# Side-chain replacements in a minibinder against a Sulfurimonas chitinase

The binder covers a surface of the Sulfurimonas sp. chitinase that is made mostly of loops, rich in glutamate and aspartate and interspersed with tyrosines. All structures and effects described here are computed, and none rests on a binding measurement.

Target sequence: MKKVNRATLIEMIKNNVDITDVDTSGITDMSELFEGCMTFNQNISGWDVSNVENMYEMFYECEEFNQDISKWDVSNVKDMSYMLSECVLFSQDISKWDVSSVEDMDDIFRGCEIVEENKPKFNK

Starting binder, 93 residues: MKSLDDAKRYAQIGAKKLEDQGINVKKAEVRPADKDTFEPILYLERDGKKLKVSAYVRIADVDGKKGERAVSRDVRHAARRGLKANGLPAYQQ

Predicted structure:
């Protein structure tokens, strides 16, 4: 597995290379990473996101994205605003996510098909 | 008006992000729309075609803790919606 930083990962995404098996463990900021990648649906379930703090608009308008990210460790994420907004096909069960660190949660699921039972419970 | 100056600066940040993503922004401006709102306006060029797009932002959001992010986001989203509506590429690739 090739360890990547944010800049390298962005370049790989631009070039449509296979990113399913990259080592993301060094990344803390994944904001806007796939913003507007309307056809993106690679299986990134194996990514290590445990050090990520920022997922702002990470999948904004990823209209085909519906990969099983339920096993992601999101416990350090502070910002999820618009993370899955307009992911019109996204319906995975992420109700078990530890979202206790999330401070910004505006419109995470706007335009998604995900049912309430599959959404995590945010602290208020 | 300070809020208007802030909105102009934040719209330019959104315009620069669009340019970094391959969308040519010829001009960005902001004008009052009504007592509570500003209208950021972007003049775009894509595939040899010119397009004018508008966003709608509340003054309270401009003055808020996340005003830069909110205005930059709204102008970027308006640009992409306008490009899509005119059959133009809204994103790279």
């Amino acid at each position: 597995m090739k360890k990547v930083n944010r800049a390298t990962l962005i370049e790989m995404i631009k070039n449509n290379v296979d990113i399913t098996d990259v080592d993301t463990s060094g990344i803390t900021d994944m904001s806007e990473l796939f913003e507007g990648c309307m056809t993106f649906n690679q299986n990134i379930s194996g990514w290590d996101v445990s050090n990520v703090e920022n997922m702002y608009e990470m999948f904004y308008e990823c209209e085909e994205f519906n990969q099983d990210i339920s096993k992601w460790d999101v416990s350090n994420v502070k910002d999820m605003s618009y993370m899955l907004s307009e992911c019109v096909l996204f319906s995975q069960d992420i109700s078990k996510w530890d979202v206790s660190s999330v401070e910004d949660m505006d419109d995470i699921f706007r335009g998604c098909e995900i049912v309430e039972e599959n959404k995590p419970k945010f602290n208020k | 008006m300070k809020s208007l100056d802030d909105a102009k600066r934040y719209a330019q940040i959104g315009a620069k992000k669009l340019e970094d993503q391959g969308i040519n922004v010829k001009k960005a401006e902001v004008r009052p729309a009504d007592k509570d709102t500003f209208e950021p306006i972007l003049y775009l060029e894509r595939d040899g075609k010119k397009l004018k797009v508008s966003a709608y932002v509340r003054i309270a959001d401009v003055d808020g803790k996340k005003g830069e992010r909110a205005v930059s986001r709204d102008v970027r989203h308006a640009a992409r919606r306008g490009l899509k509506a005119n059959g133009l590429p809204a994103y790279q690739q």

Most starting contacts come from the binder's helix 3, with others from helix 1 and the loops. Each variant carries one replacement in the binder and is compared with the parent, the best design up to that point.

## R73E

R73E is computed to be unfavorable. In the parent, R73 of helix 3 lies against target E57 and Y82, whereas the glutamate variant has no reliably placed complex. A negative charge beside E57 is probably repelled, and the starting design remains the parent.

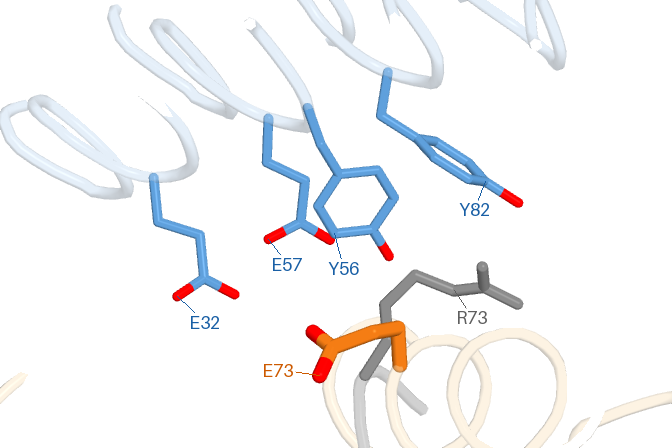
R73E near target Y56, E57 and Y82, with the old side chain gray, the new one orange and target residues blue. The close-ups each come from a single predicted structure, whose polar contacts are dashed; some don't hold up in repeat predictions, and the text doesn't count them.

## R81Q

With R81Q, predicted affinity is much higher. The helix 3 arginine has no consistent partner, and the glutamine only grazes target M38, E61 and E63, but the binder shifts its pose. Binder Q21 gains a hydrogen bond to the backbone of target E35, K66 a salt bridge to target D106, and R73 a hydrogen bond to target Y56. Meanwhile, binder R76 loses target E32, and H77 loses its contacts with target E57 and Y60.

The benefit may come from this reseating, since the glutamine's own contacts hardly explain it. This variant becomes the parent.

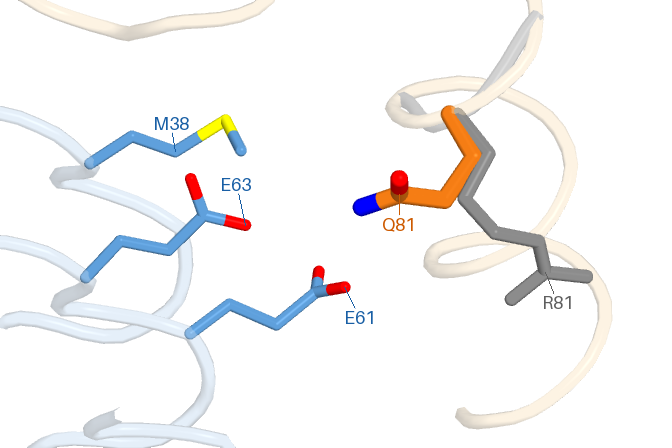
R81Q with target M38, E61 and E63, the old binder superimposed on the new pose.

## R73D

R73D is predicted to destabilize the complex severely. Binder R73 now forms a salt bridge with target E57, hydrogen-bonds to Y56 and Y82, and rests against Y60 and Y82. Aspartate is short, opposite in charge and unable to donate those hydrogen bonds, which may be why no dependable pose emerges. It is not retained.

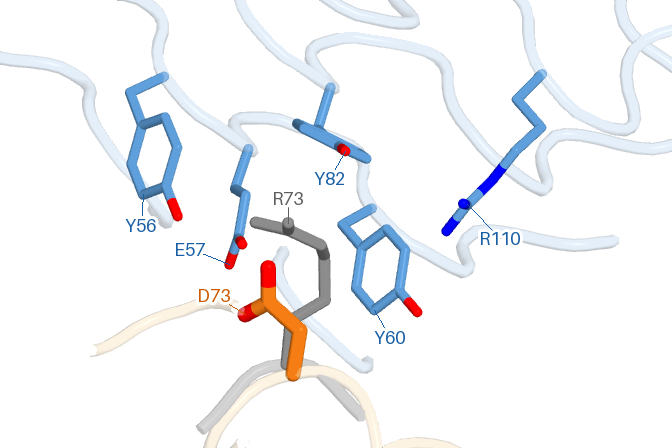
R73D overlaid on the parent's pose, among target Y56, E57, Y60 and Y82.

## R73E

Computed binding goes down sharply when R73E is made in the current parent. Arginine's links to target E57 and the surrounding tyrosines give way to an uncertain pose. Glutamate reaches farther than aspartate to no avail, suggesting that acidic side chains are mismatched here. R73 stays.

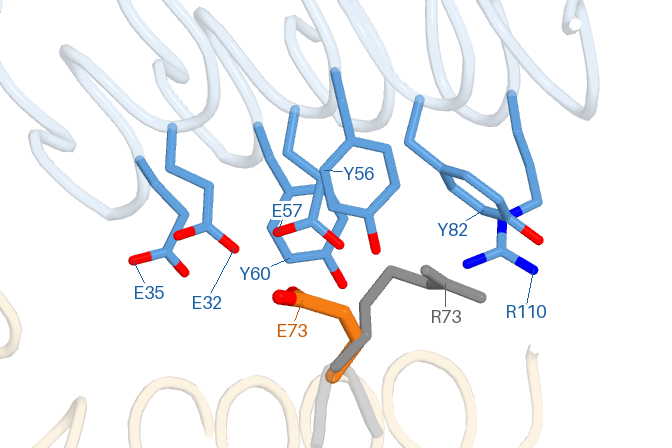
R73E superimposed on the parent's pose, with target Y56, E57, Y60 and Y82.

## Q92L

Q92L leaves predicted affinity essentially unchanged. The binder's loop residue Q92 rests against target K14, while leucine finds no lasting contact, and binder R73 gains packing against target E57. The K14 contact appears dispensable, and the parent is kept.

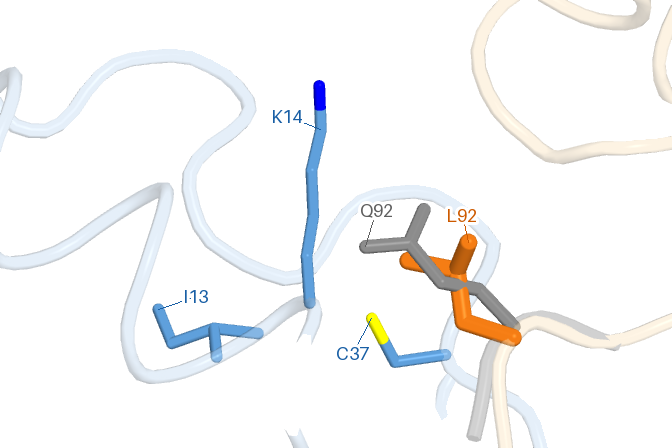
Q92L near target I13, K14 and C37.

## R69Y

R69Y is computed to be highly unfavorable. R69, in the binder's helix 3, lies against target Y56 and forms a salt bridge with D79. Tyrosine could in principle pack against another ring, but it cannot supply the positive charge, and the variant's placement is unreliable. The arginine is retained.

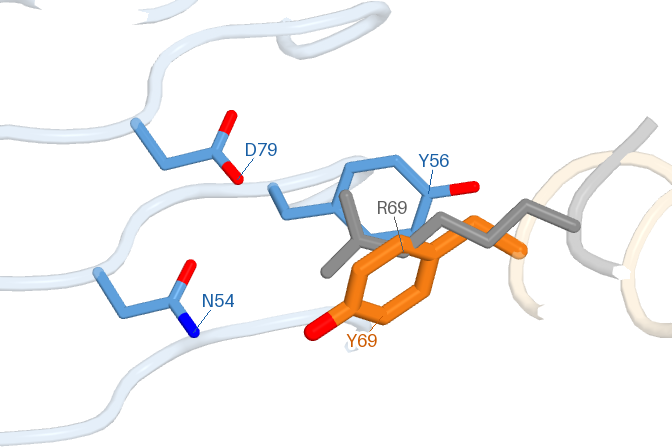
R69Y beside target Y56 and D79.

## R76Q

Predicted affinity is far lower with R76Q. From helix 3, R76 packs against target E35 and pairs with both E35 and E57. The glutamine variant yields no well-defined complex, which suggests that a neutral polar group cannot replace a cation between these carboxylates. The parent stands.

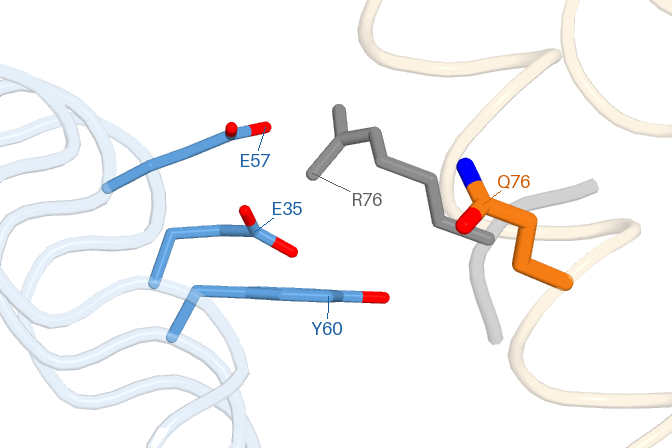
R76Q with target E35, E57 and Y60.

## H77Y

H77Y is predicted to stabilize the complex. The helix 3 histidine touches target E61 and hydrogen-bonds to it. Tyrosine gives up that bond but spreads across target Y60, E61 and E86, and binder R80 also comes to rest against E61. The broader coverage from the larger ring plausibly outweighs the lost bond, and Y77 is carried forward.

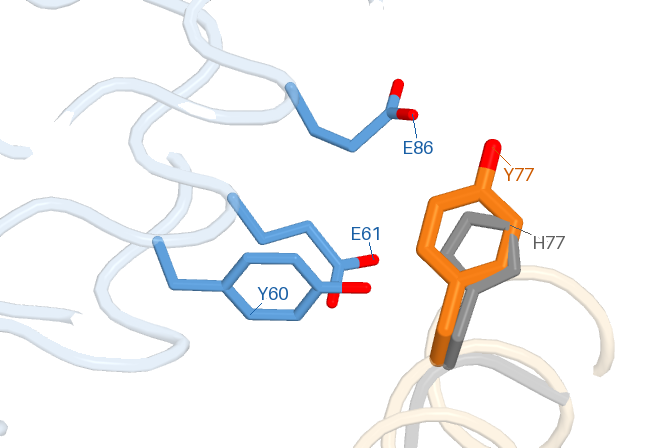
H77Y beside target Y60, E61 and E86.

## K17R

Computed binding goes up with K17R. In helix 1, lysine forms a salt bridge with target E32. Arginine instead hydrogen-bonds to the E32 backbone while packing against E35 and pairing with its charge. Its broad guanidinium group seems better able to engage backbone and carboxylate together. R17 joins Y77 and Q81 in the parent.

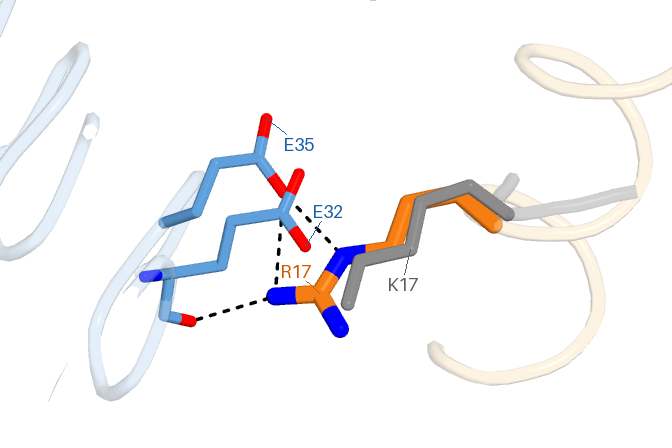
K17R with target E32 and E35.

## R73I

R73I is computed to be strongly unfavorable. Isoleucine still contacts target Y56, E57, Y60 and Y82, and it removes the arginine's positive charge from the vicinity of target R110. However, the E57 salt bridge and the hydrogen bonds to Y56 and Y82 disappear. Packing alone appears insufficient at this site, so R73 remains.

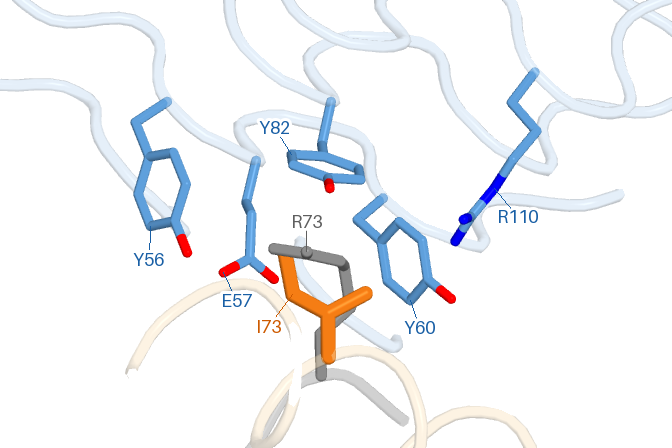
R73I among target Y56, E57, Y60, Y82 and R110.

## K84R

For K84R, predicted affinity is lower. Either side chain forms a salt bridge from helix 3 to target E63, and the variant adds packing between binder Y91 and target M38. These contacts do not account for the decline. Lysine is kept.

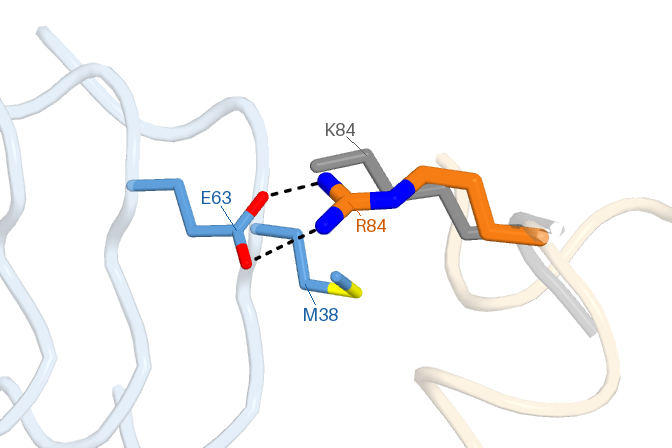
K84R near target M38 and E63.

## R69Y

In the parent that now carries R17 and Y77, R69Y is again predicted to destabilize the complex greatly. Binder R69 still rests on target Y56 and pairs with D79, and tyrosine again leaves the pose unresolved. The improvements elsewhere do not seem to compensate, and the replacement is dropped.

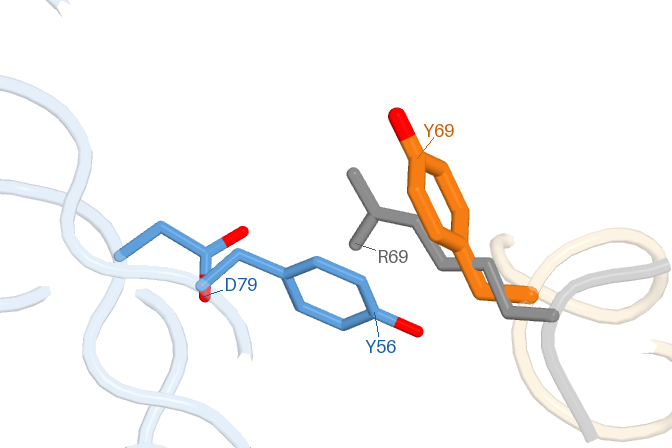
R69Y with target Y56 and D79.

## R80K

Computed binding goes down steeply with R80K. In helix 3, R80 forms salt bridges with target E35 and E61 and lies against G36, M38 and E61. Lysine preserves only the E35 pairing and the M38 contact. Because the charge is unchanged, the loss probably reflects arginine's longer reach and wider head, which can span both glutamates. R80 is retained.

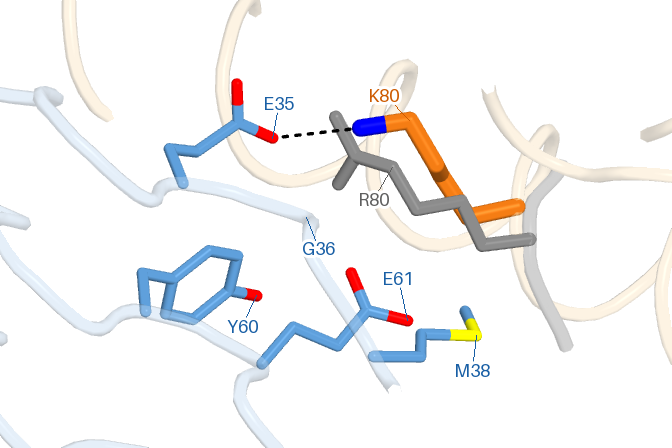
R80K with target E35, G36, M38 and E61.

## R17L

Predicted affinity is much lower for R17L. The helix 1 arginine engages the backbone of target E32 and the side chain of E35, whereas the leucine variant cannot be placed with confidence. Lysine and arginine each find an acidic partner here, so leucine's lack of charge and hydrogen-bond donors is the likely cause. The parent is unchanged.

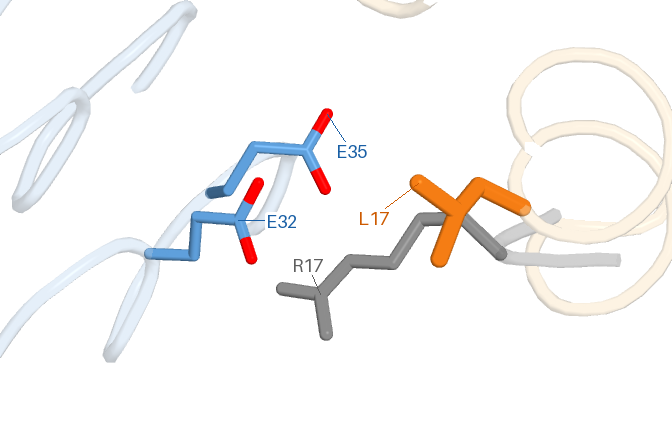
R17L beside target E32 and E35.

## Q92F

Q92F is computed to be roughly neutral. Phenylalanine rests against target K14 from the binder's loop, just as glutamine does. Together with the leucine result, this suggests that added hydrophobicity gains little here, and Q92 stays.

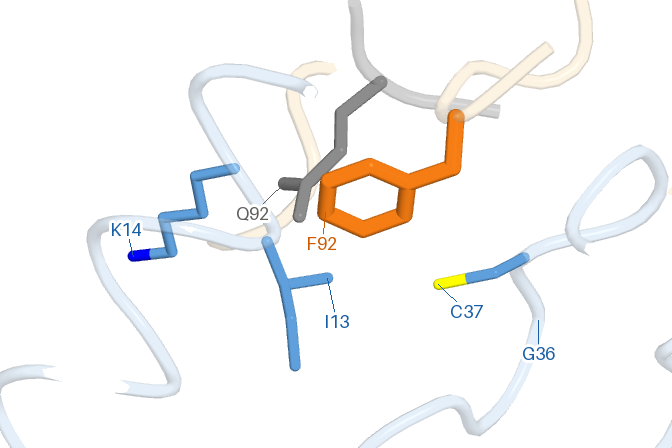
Q92F near target K14 and C37.

## R69V

R69V is predicted to destabilize the complex substantially. The arginine's contacts with target Y56 and D79 are replaced by an indeterminate pose. Small, branched valine and large, aromatic tyrosine both lack a positive charge, pointing to the D79 salt bridge as the feature that matters. Valine is not adopted.

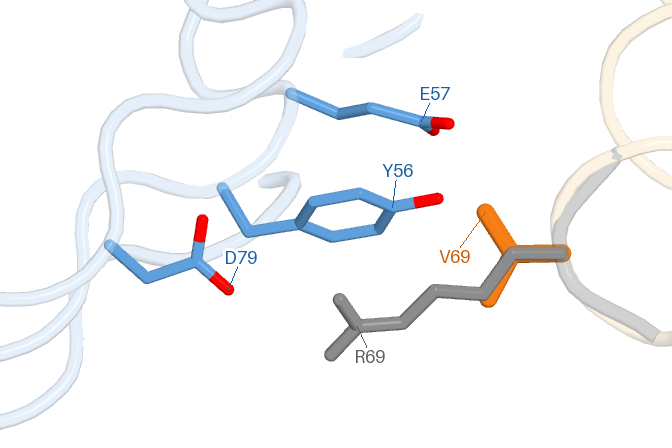
R69V overlaid on the parent's pose, near target Y56 and D79.

## The resulting design

The best design combines R81Q, H77Y and K17R. Its predicted affinity is far higher than that of the starting binder, and its interface is modelled with confidence. In this complex, binder Q81 hydrogen-bonds to target E61 and E63.

Final sequence: MKSLDDAKRYAQIGAKRLEDQGINVKKAEVRPADKDTFEPILYLERDGKKLKVSAYVRIADVDGKKGERAVSRDVRYAARQGLKANGLPAYQQ

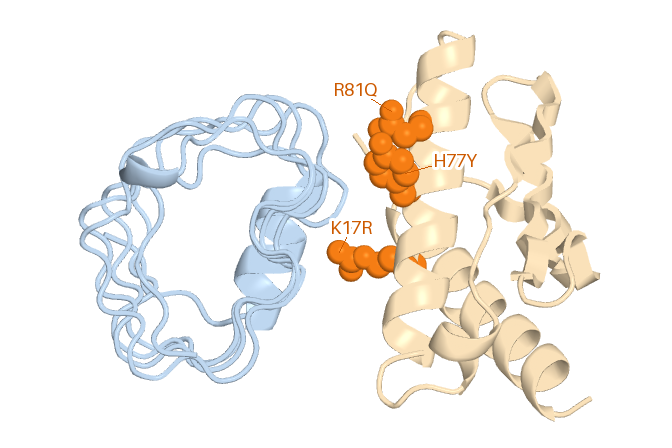
The final complex, with the target pale blue, the binder pale orange and the side chains at 17, 77 and 81 as orange spheres.

## What the target wants from a binder

The predictions favor a row of arginines along helix 3, matched to the target's acids: R69 to D79, R73 to E57 and the surrounding tyrosines, R76 to E35 and E57, and R80 to E35 and E61. From helix 1, R17 adds a further hold on target E32 and E35. Binder Q21 and K66 also make polar contacts, but their importance is untested.

Positive charge is not preferred everywhere, nor are its forms interchangeable. The models favor neutral glutamine over arginine at binder position 81, tyrosine over histidine at 77, and lysine over arginine at 84, while position 92 is indifferent among the residues tried. They argue against acids at 73, hydrophobic or aromatic substitutes at 17, 69 and 73, glutamine at 76, and even the conservative lysine at 80.